# Shaping a nanobody against an archaeal pentapeptide repeat protein

Our target today is a pentapeptide repeat-containing protein from Archaea. The site we are looking at consists almost entirely of loops, with polar and charged side chains set among small hydrophobic patches.

Here is the target: MVLSGSATDEEETPLDYSYQNKKGVLLRRGNHPRSNFKRAILDDADLTEGNFVESNFNRASMVGIDLMKSAFDGSDFRGADLRKARLNLSNFNNCQFKGADIRGIRGRYAIWQGSDWWNAKLDDDLAKALAKKWPRPKDD

And here is our starting binder, a nanobody of 116 residues: EVQLQASGGGLVQAGGSLRLSCAASRSLDEYNKVGWYRQAPGKQRELVASIPLGRFKYYPDSVKGRFAISRDNAENTVYLQMNSLKPEDTAVYYCNTIDFDGNSFWGQGTQVTVSS

Predicted complex (target, then binder):
């Protein structure tokens, strides 16, 4: 039995799947911070229960992706296609969503703190819900 | 409702270290995210470290490599180890939790002052 005596982070394995077709890829419970998924095809992939903080999803295809219970803090989703994704219980603190498409997502209990969700394409009902709990910051 | 008590602040010279503690009145496993924020005079409160989902760690670039967040589930305590402190780290530091319903809870702050 190997005991971890470290008070530091778990072993991290950044990935580079940029521009690759990884449809349906299984990354459940992975520790993949600072990964590059720019323009990747991740449709129907399983990224549940994983660490993807500070990752690049710029312009990725993520239709039907499962992100449940995952951390994405500080990640770039600009231009990503997230239609019908499952985002439940995931953390999107300080993420960028300009030009992303989040129509049809399921996002109960997702955290949107510091994210610009209003710059995404989204359903009206979702916009009303997010505005109540994660209001757009005032201009100045 | 969780009670959060932050402590460990103080005056330290540049290059020094401090360790902040935040004791929670409930098990940390009840929370989706625990973290530390700071607010300098005249500035907005900003995130400096978090443990989303109770496992993973996130730091903004301004403190990455100098600050380390950790938690002790047996003591229901979250820690922030701050090394290589700079005068611009001077602020009131707050601990925060967000539960699985998305409710945010804040502790009282602790003052950190870094002299040049």
């Amino acid at each position: 039995m190997v005991l971890s005596g470290s008070a530091t982070d778990e072993e991290e394995t950044p990935l580079d799947y940029s521009y690759q077709n990884k449809k349906g890829v299984l990354l459940r419970r992975g520790n993949h911070p600072r990964s590059n998924f720019k323009r990747a095809i991740l449709d129907d992939a399983d990224l549940t229960e994983g660490n993807f903080v500070e990752s690049n999803f710029n312009r990725a295809s993520m239709v039907g992706i499962d992100l449940m219970k995952s951390a994405f803090d500080g990640s770039d989703f600009r231009g990503a296609d997230l239609r019908k994704a499952r985002l439940n219980l995931s953390n999107f603190n300080n993420c960028q969503f300009k030009g992303a498409d989040i129509r049809g997502i399921r996002g109960r209990y997702a955290i949107w703190q510091g994210s610009d969700w209003w710059n995404a394409k989204l359903d009206d009902d979702l916009a009303k819900a997010l505005a109540k709990k994660w209001p757009r910051p005032k201009d100045d | 409702e969780v009670q959060l008590q932050a402590s460990g602040g103080g005056l330290v010279q540049a290059g020094g270290s401090l360790r902040l503690s935040c004791a929670a009145s409930r098990s940390l496993d009840e929370y989706n995210k625990v973290g530390w924020y700071r607010q300098a005079p005249g500035k907005q409160r900003e995130l400096v470290a978090s443990i989303p989902l109770g496992r993973f760690k996130y730091y903004p670039d301004s403190v990455k490599g100098r600050f380390a967040i950790s938690r002790d589930n047996a003591e229901n305590t979250v820690y922030l180890q701050m090394n290589s402190l700079k005068p611009e780290d001077t602020a009131v530091y707050y601990c925060n939790t967000i539960d699985f319903d998305g409710n945010s809870f804040w502790g009282q702050g602790t003052q950190v002052t870094v002299s040049s």

Numbering runs sequentially along each chain, with no antibody scheme. Every structure and binding effect you will meet comes from computation, and none from measurement.

At the outset, the binder's CDR1 reaches target Asn91, Ile111 and Gln113. CDR2 lies across target Ala71 and Asp73, while CDR3 extends toward target Tyr109 and Lys133. We compare each design with the best one so far, which I'll call the template.

## 1. P52S

The short version for P52S: likely much better binding. In CDR2, the binder's Pro52 rests against target Ala71, Asp73 and Asn91. Serine gives up Ala71, keeps Asn91 and hydrogen-bonds to Asp73. Binder Asn32 also gains a hydrogen bond to the backbone of target Leu89. A hydroxyl plausibly suits the carboxylate better than a proline ring does, and this design becomes our template.

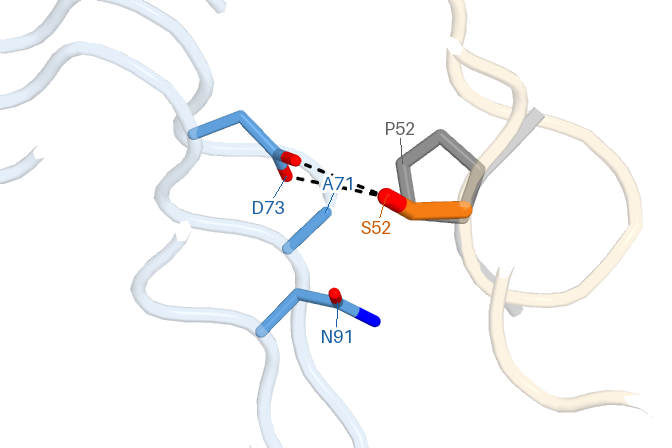
P52S beside target Ala71, Asp73 and Asn91, with the old side chain gray, the new one orange and target residues blue. Here and below, any dashes link polar atoms that lie close in one sampled model; the text follows the consensus of the predictions, so the two can differ.

## 2. N32D

Variant N32D is predicted to be strongly affinity-lowering. The binder's Asn32, in CDR1, hydrogen-bonds to target Asn91 and the Leu89 backbone, and leans on Ile111. With aspartate, no reliable pose emerges. Aspartate cannot donate a hydrogen bond as the amide does, and its charge may be costly to bury here. We keep Asn32.

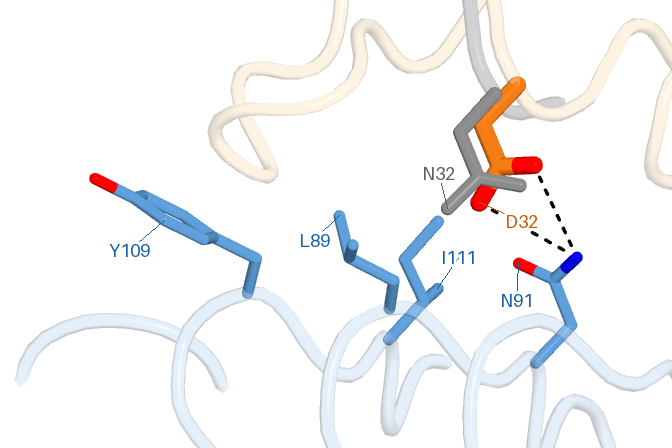
N32D with target Leu89, Asn91, Tyr109 and Ile111.

## 3. F56Y+G102V

Modelled binding by the F56Y+G102V variant far surpasses that of the template. In CDR2, binder Tyr56 covers target Gly50, Asn51 and Ala71, just as phenylalanine does. In CDR3, binder Gly102 only grazes target Lys133 and Trp134, whereas valine packs against both and against Tyr109, with a backbone hydrogen bond to Lys133. Binder Phe100 loses its packing against target Leu89.

Filling space beside aromatic side chains is an appealing explanation, but the substitutions arrive together, so we cannot divide the credit. Both enter the template.

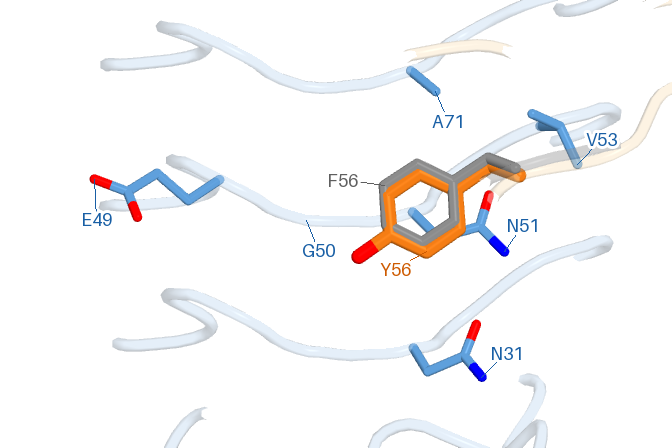
F56Y with target Asn31, Glu49, Gly50, Asn51, Val53 and Ala71.

## 4. N103D

For N103D, the short version is likely much worse binding. The binder's Asn103, in CDR3, only brushes target Lys133, and the aspartate variant finds no convincing pose. You might expect an acid to welcome a nearby lysine, so the contacts leave this result unexplained. Asn103 stays.

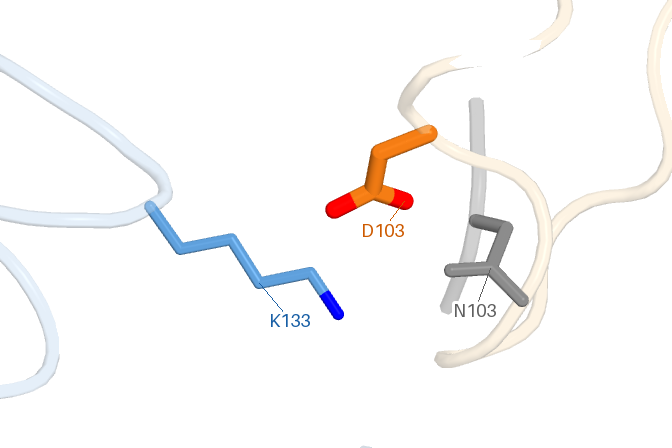
N103D beside target Lys133.

## 5. G54L

The prediction marks G54L as strongly affinity-lowering. The binder's Gly54, in CDR2, has no lasting target contact, while leucine reaches target Ser6 and Glu49. Elsewhere, binder Lys33 gains packing against target Ile111, and binder Tyr56 and Asn103 gain hydrogen bonds.

However, binder Ser52 loses target Asp73 and Asn91, and binder Asn32 loses its bond to Asn91. Perhaps the loop needs glycine's small size or backbone freedom to seat properly. We retain glycine.

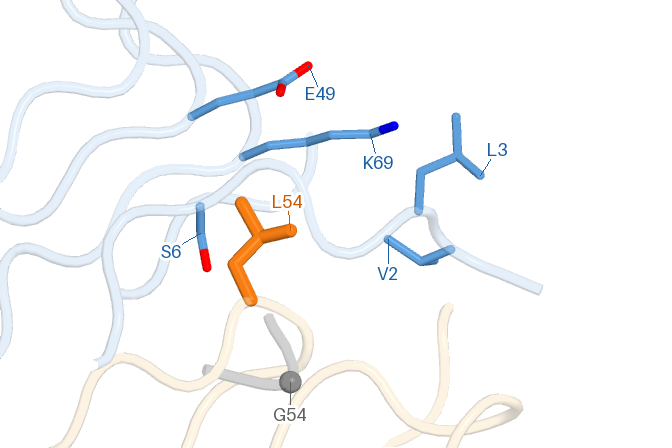
G54L near target Ser6, Glu49 and Lys69, with the old binder laid onto the new pose.

## 6. Y56V+Y58N

Computed binding by Y56V+Y58N trails far behind the template's. These CDR2 tyrosines cover a broad surface: binder Tyr56 lies on target Gly50, Asn51 and Ala71, and binder Tyr58 on target Glu54, Asp73, Gly74 and Asn94. Valine keeps only Asn51, the new asparagine holds nothing consistently, and the binder adopts a different pose. Smaller side chains probably cannot replace those flat rings, though we cannot say which loss matters more. Both tyrosines remain.

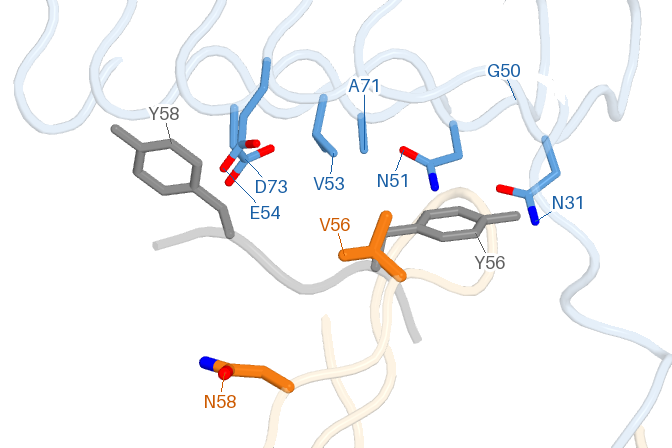
Y56V+Y58N with target residues including Gly50, Asn51, Glu54, Ala71 and Asp73.

## 7. N32D+V102G

In short, N32D+V102G likely binds much worse. In the template, binder Asn32 engages target Asn91 and Ile111, while binder Val102 meets target Tyr109, Lys133 and Trp134. With both replaced, there is no trustworthy pose. N32D alone has the same effect on an earlier template, so we learn little about valine's own contribution. Neither substitution is kept.

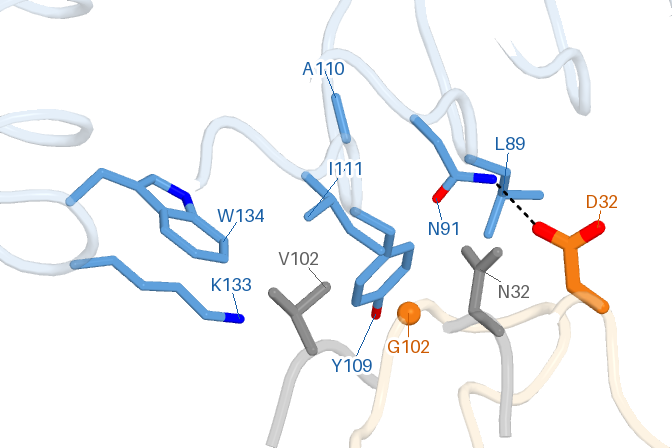
N32D+V102G with target residues including Asn91, Tyr109, Ile111, Lys133 and Trp134.

## 8. R55F

Variant R55F is modelled as sharply affinity-lowering. In this template, the binder's CDR2 residue Arg55 just skims target Asp9. Phenylalanine finds no stable partner, and the pose shifts. Binder Ser52 and Leu53 gain contacts around target Asn91, but binder Lys33 and Tyr37 lose their hydrogen bonds to target Gln113, and Lys33 leaves target Asn93. A bulky hydrophobic ring may sit poorly near this acidic stretch of the target. Arginine stays.

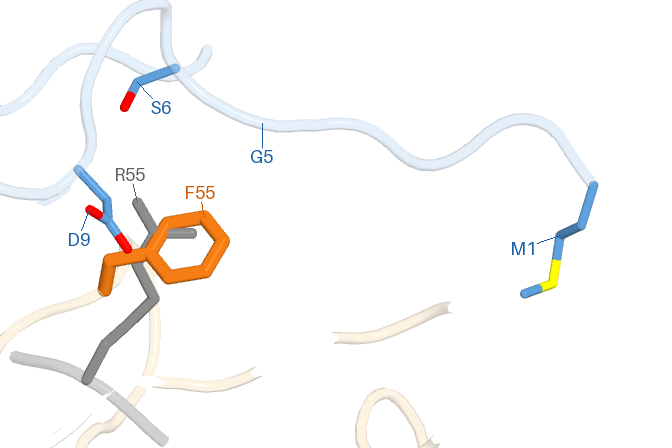
R55F near target Met1, Gly5, Ser6 and Asp9.

## 9. L53I+N103Y

Predicted binding by L53I+N103Y falls well short of the template's. In CDR2, binder Leu53 lies along target Lys69, Ser70 and Ala71, whereas isoleucine touches Lys69 and Asn91. In CDR3, binder Tyr103 loses even asparagine's faint contact with target Lys133. The whole pose differs. Branching closer to the backbone at 53 or added bulk at 103 could be responsible, and we carry neither forward.

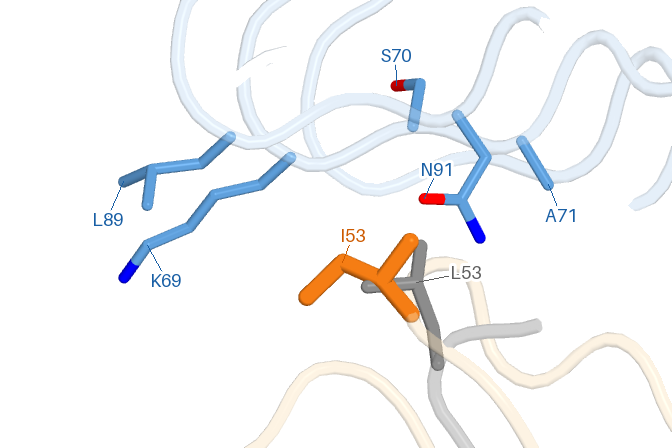
L53I with target Lys69, Ser70, Ala71, Leu89 and Asn91.

## 10. K33N

The short version for K33N: likely better binding. The binder's Lys33, in CDR1, rests on target Asn93 and hydrogen-bonds to Gln113. Asparagine trades those contacts for a hydrogen bond to target Asn91, and binder Ser52 now bonds to Asn91 too. A short, neutral amide seems to fit this polar cluster better than a long, charged chain. This is our new template.

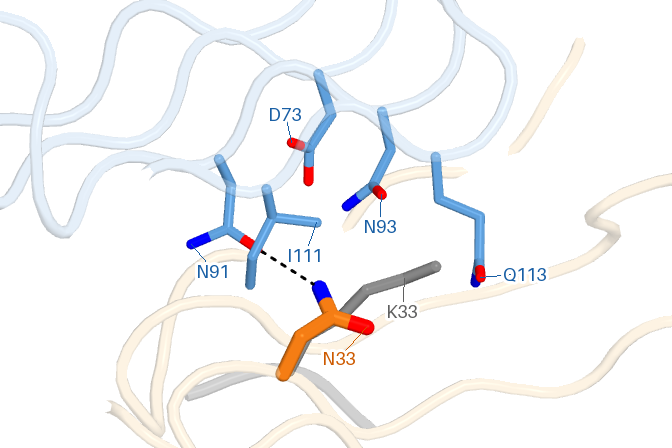
K33N with target Asp73, Asn91, Asn93, Ile111 and Gln113.

## 11. F100Y

Variant F100Y is expected to be affinity-preserving. Either ring at this CDR3 position makes only glancing contact with target Leu89, so the added hydroxyl apparently has little to do. Binder Tyr58 loses its packing against target Asn94, at no evident cost. We stay with Phe100.

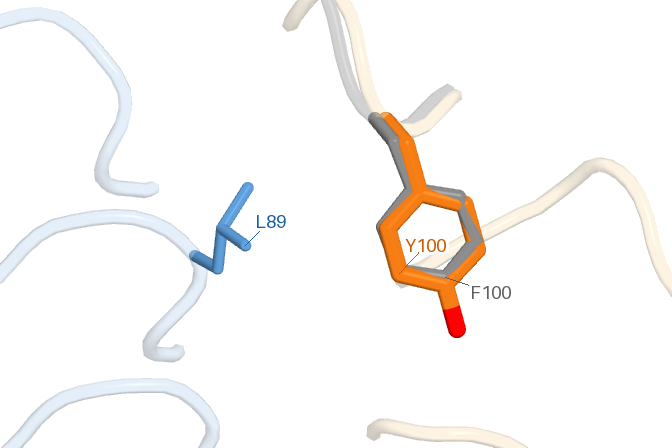
F100Y beside target Leu89.

## 12. N32F+R55S

Modelled binding by N32F+R55S resembles that of the template. Binder Phe32 replaces asparagine's hydrogen bonds with packing across target Leu89, Ser90 and Ile111. Binder Arg55 now touches target Ala7 and forms a salt bridge with Glu10, and serine gives up both.

Binder Tyr37 and Ser52 also lose their hydrogen bonds to the target. In return, binder Asn33 packs against target Ile111, binder Leu47 meets target Asn93, and binder Tyr58 hydrogen-bonds to target Asn94. The gains may simply offset the losses. The template stands.

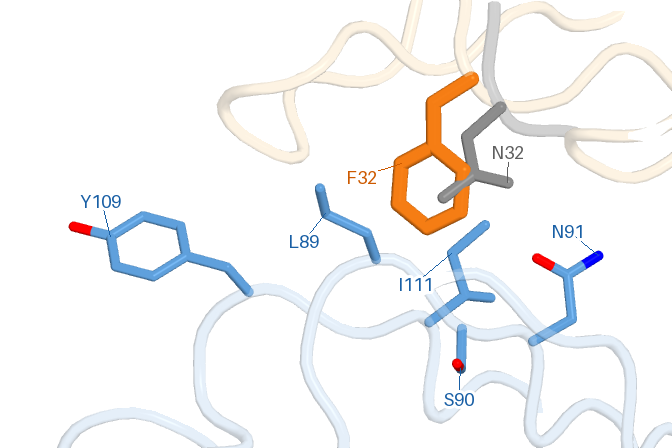
N32F with target Leu89, Ser90, Asn91, Tyr109 and Ile111.

## 13. L53P

Put briefly, L53P likely binds much worse. Binder Leu53 contacts target Lys69 and Ser70, and proline keeps only Lys69. Over in CDR1, binder Asn32 loses its hold on target Leu89, Asn91 and Ile111. Proline's constrained backbone may reshape CDR2 enough to disturb the neighbouring loop. We keep leucine.

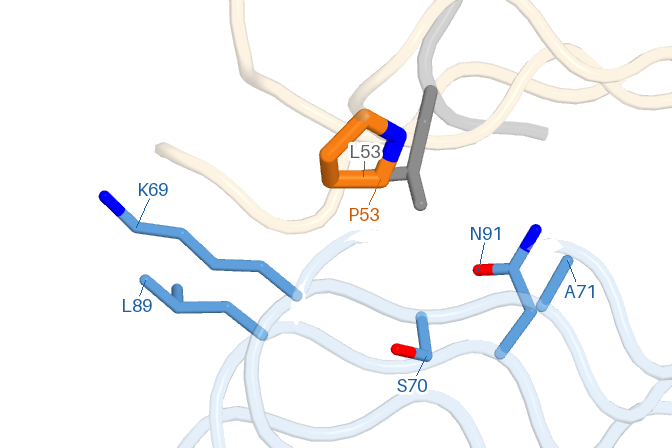
L53P with target Lys69, Ser70, Ala71, Leu89 and Asn91.

## 14. R55T

The calculation labels R55T affinity-preserving. Threonine gives up binder Arg55's packing against target Ala7 and its salt bridge with Glu10, and finds nothing in their place. That salt bridge therefore looks dispensable, which suggests that phenylalanine's trouble here lies in the ring itself. With no gain, the template keeps arginine.

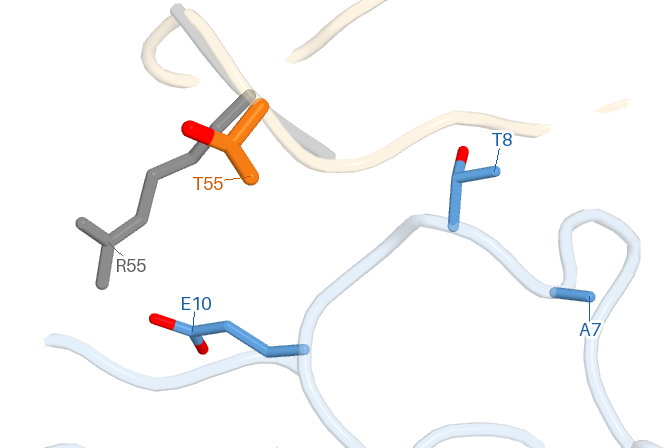
R55T near target Ala7, Thr8 and Glu10.

## 15. N32I

Computed binding by the N32I variant trails that of the template. Binder Ile32 packs against target Leu89 and Ile111, but cannot make asparagine's hydrogen bonds to Asn91 and the Leu89 backbone. Phenylalanine, tested only alongside R55S, also reaches target Ser90, so perhaps its broader surface compensates where isoleucine's does not. Asn32 remains.

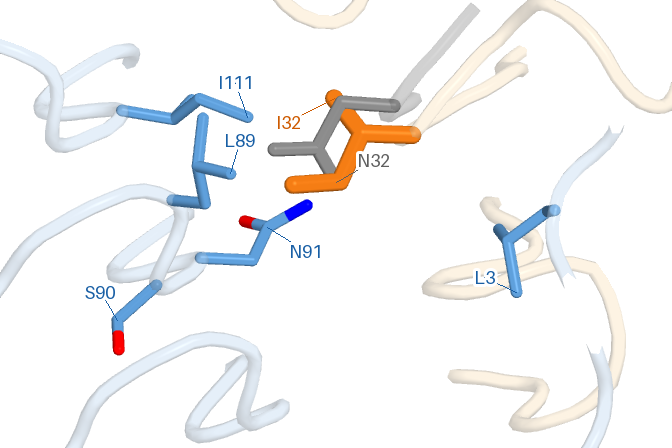
N32I with target Leu3, Leu89, Ser90, Asn91 and Ile111.

## 16. V102L

The short version for V102L: likely worse binding. Both binder side chains contact target Tyr109, and the backbone hydrogen bond to target Lys133 survives. But leucine meets target Ala110 where valine meets Trp134. The more compact valine appears to nestle better between the aromatic residues, and we keep it.

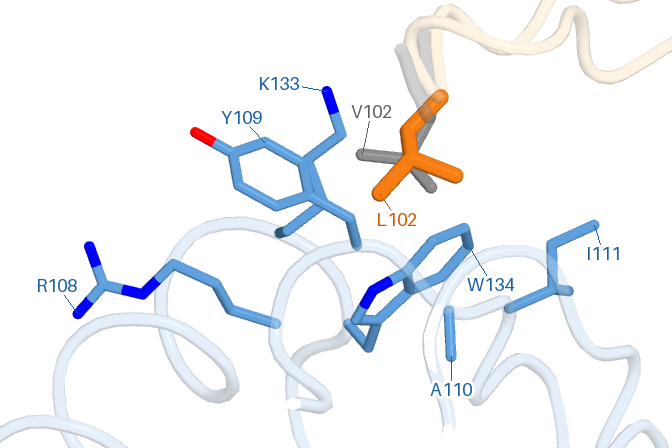
V102L with target residues including Tyr109, Ala110, Lys133 and Trp134.

## 17. S50K+N103R

Variant S50K+N103R is predicted to be strongly affinity-lowering. In the template, binder Ser50 in CDR2 sits just within reach of target Asp73, and binder Asn103 hydrogen-bonds to target Lys133. The variant yields no dependable pose. Lysine could crowd the interface, or arginine could repel Lys133, but this design cannot separate those possibilities. Neither is adopted.

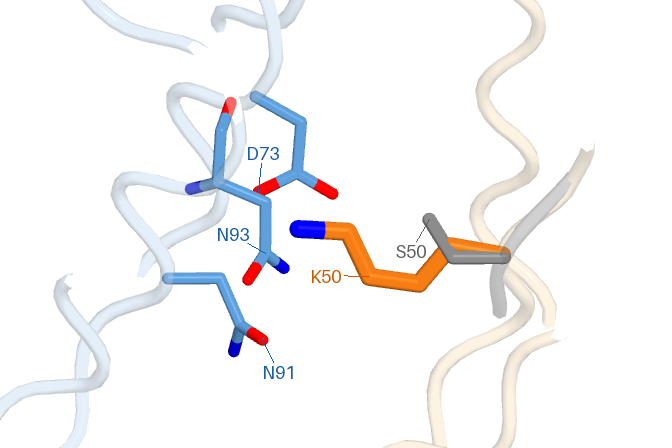
S50K near target Asp73, Asn91 and Asn93, with the variant laid onto the earlier design's pose.

## What this target wants from a binder

Our best design overall is the one from step 10, carrying K33N+P52S+F56Y+G102V. It is predicted to bind far better than the start, and its interface is modelled with confidence.

Here is its sequence: EVQLQASGGGLVQAGGSLRLSCAASRSLDEYNNVGWYRQAPGKQRELVASISLGRYKYYPDSVKGRFAISRDNAENTVYLQMNSLKPEDTAVYYCNTIDFDVNSFWGQGTQVTVSS

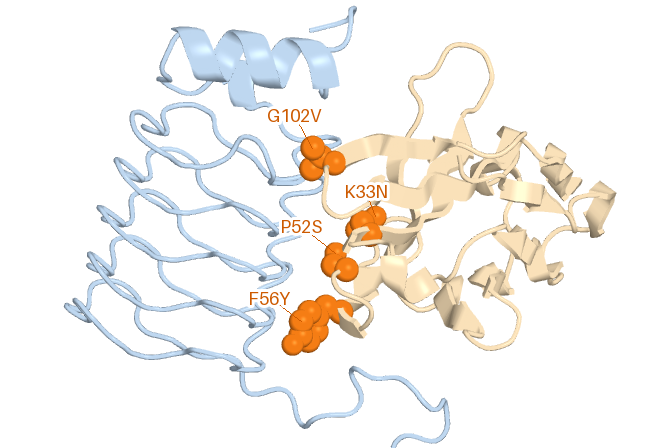
The final complex, with the target pale blue, the binder pale orange and side chains that differ from the start as orange spheres.

So what should you take home? The predictions favor small, neutral hydrogen-bonding side chains around target Asn91 and Asp73, supplied by binder Asn32, Asn33 and Ser52. Beside them, they favor broad aromatic rings at binder positions 56 and 58, lying across the target's loops, with Leu53 against target Lys69 and Ser70, and glycine at 54.

In CDR3, they favor valine at 102, between target Tyr109 and Trp134, and asparagine at 103, beside target Lys133. Binder Tyr37 and Asn96 bond to target Gln113, and binder Ile98 packs against target Ile111 and Trp134, although no substitution tests those positions. There is some latitude at binder position 55, where threonine serves as well as arginine, and at 100, which accepts tyrosine or phenylalanine.

On the binder, the predictions argue against aspartate at 32 or 103, isoleucine at 32, proline at 53, leucine at 54 or 102, phenylalanine at 55, and shrinking both CDR2 tyrosines together. Above all, they favor side chains that fit without unseating their neighbours, since a new contact can come at the expense of existing ones.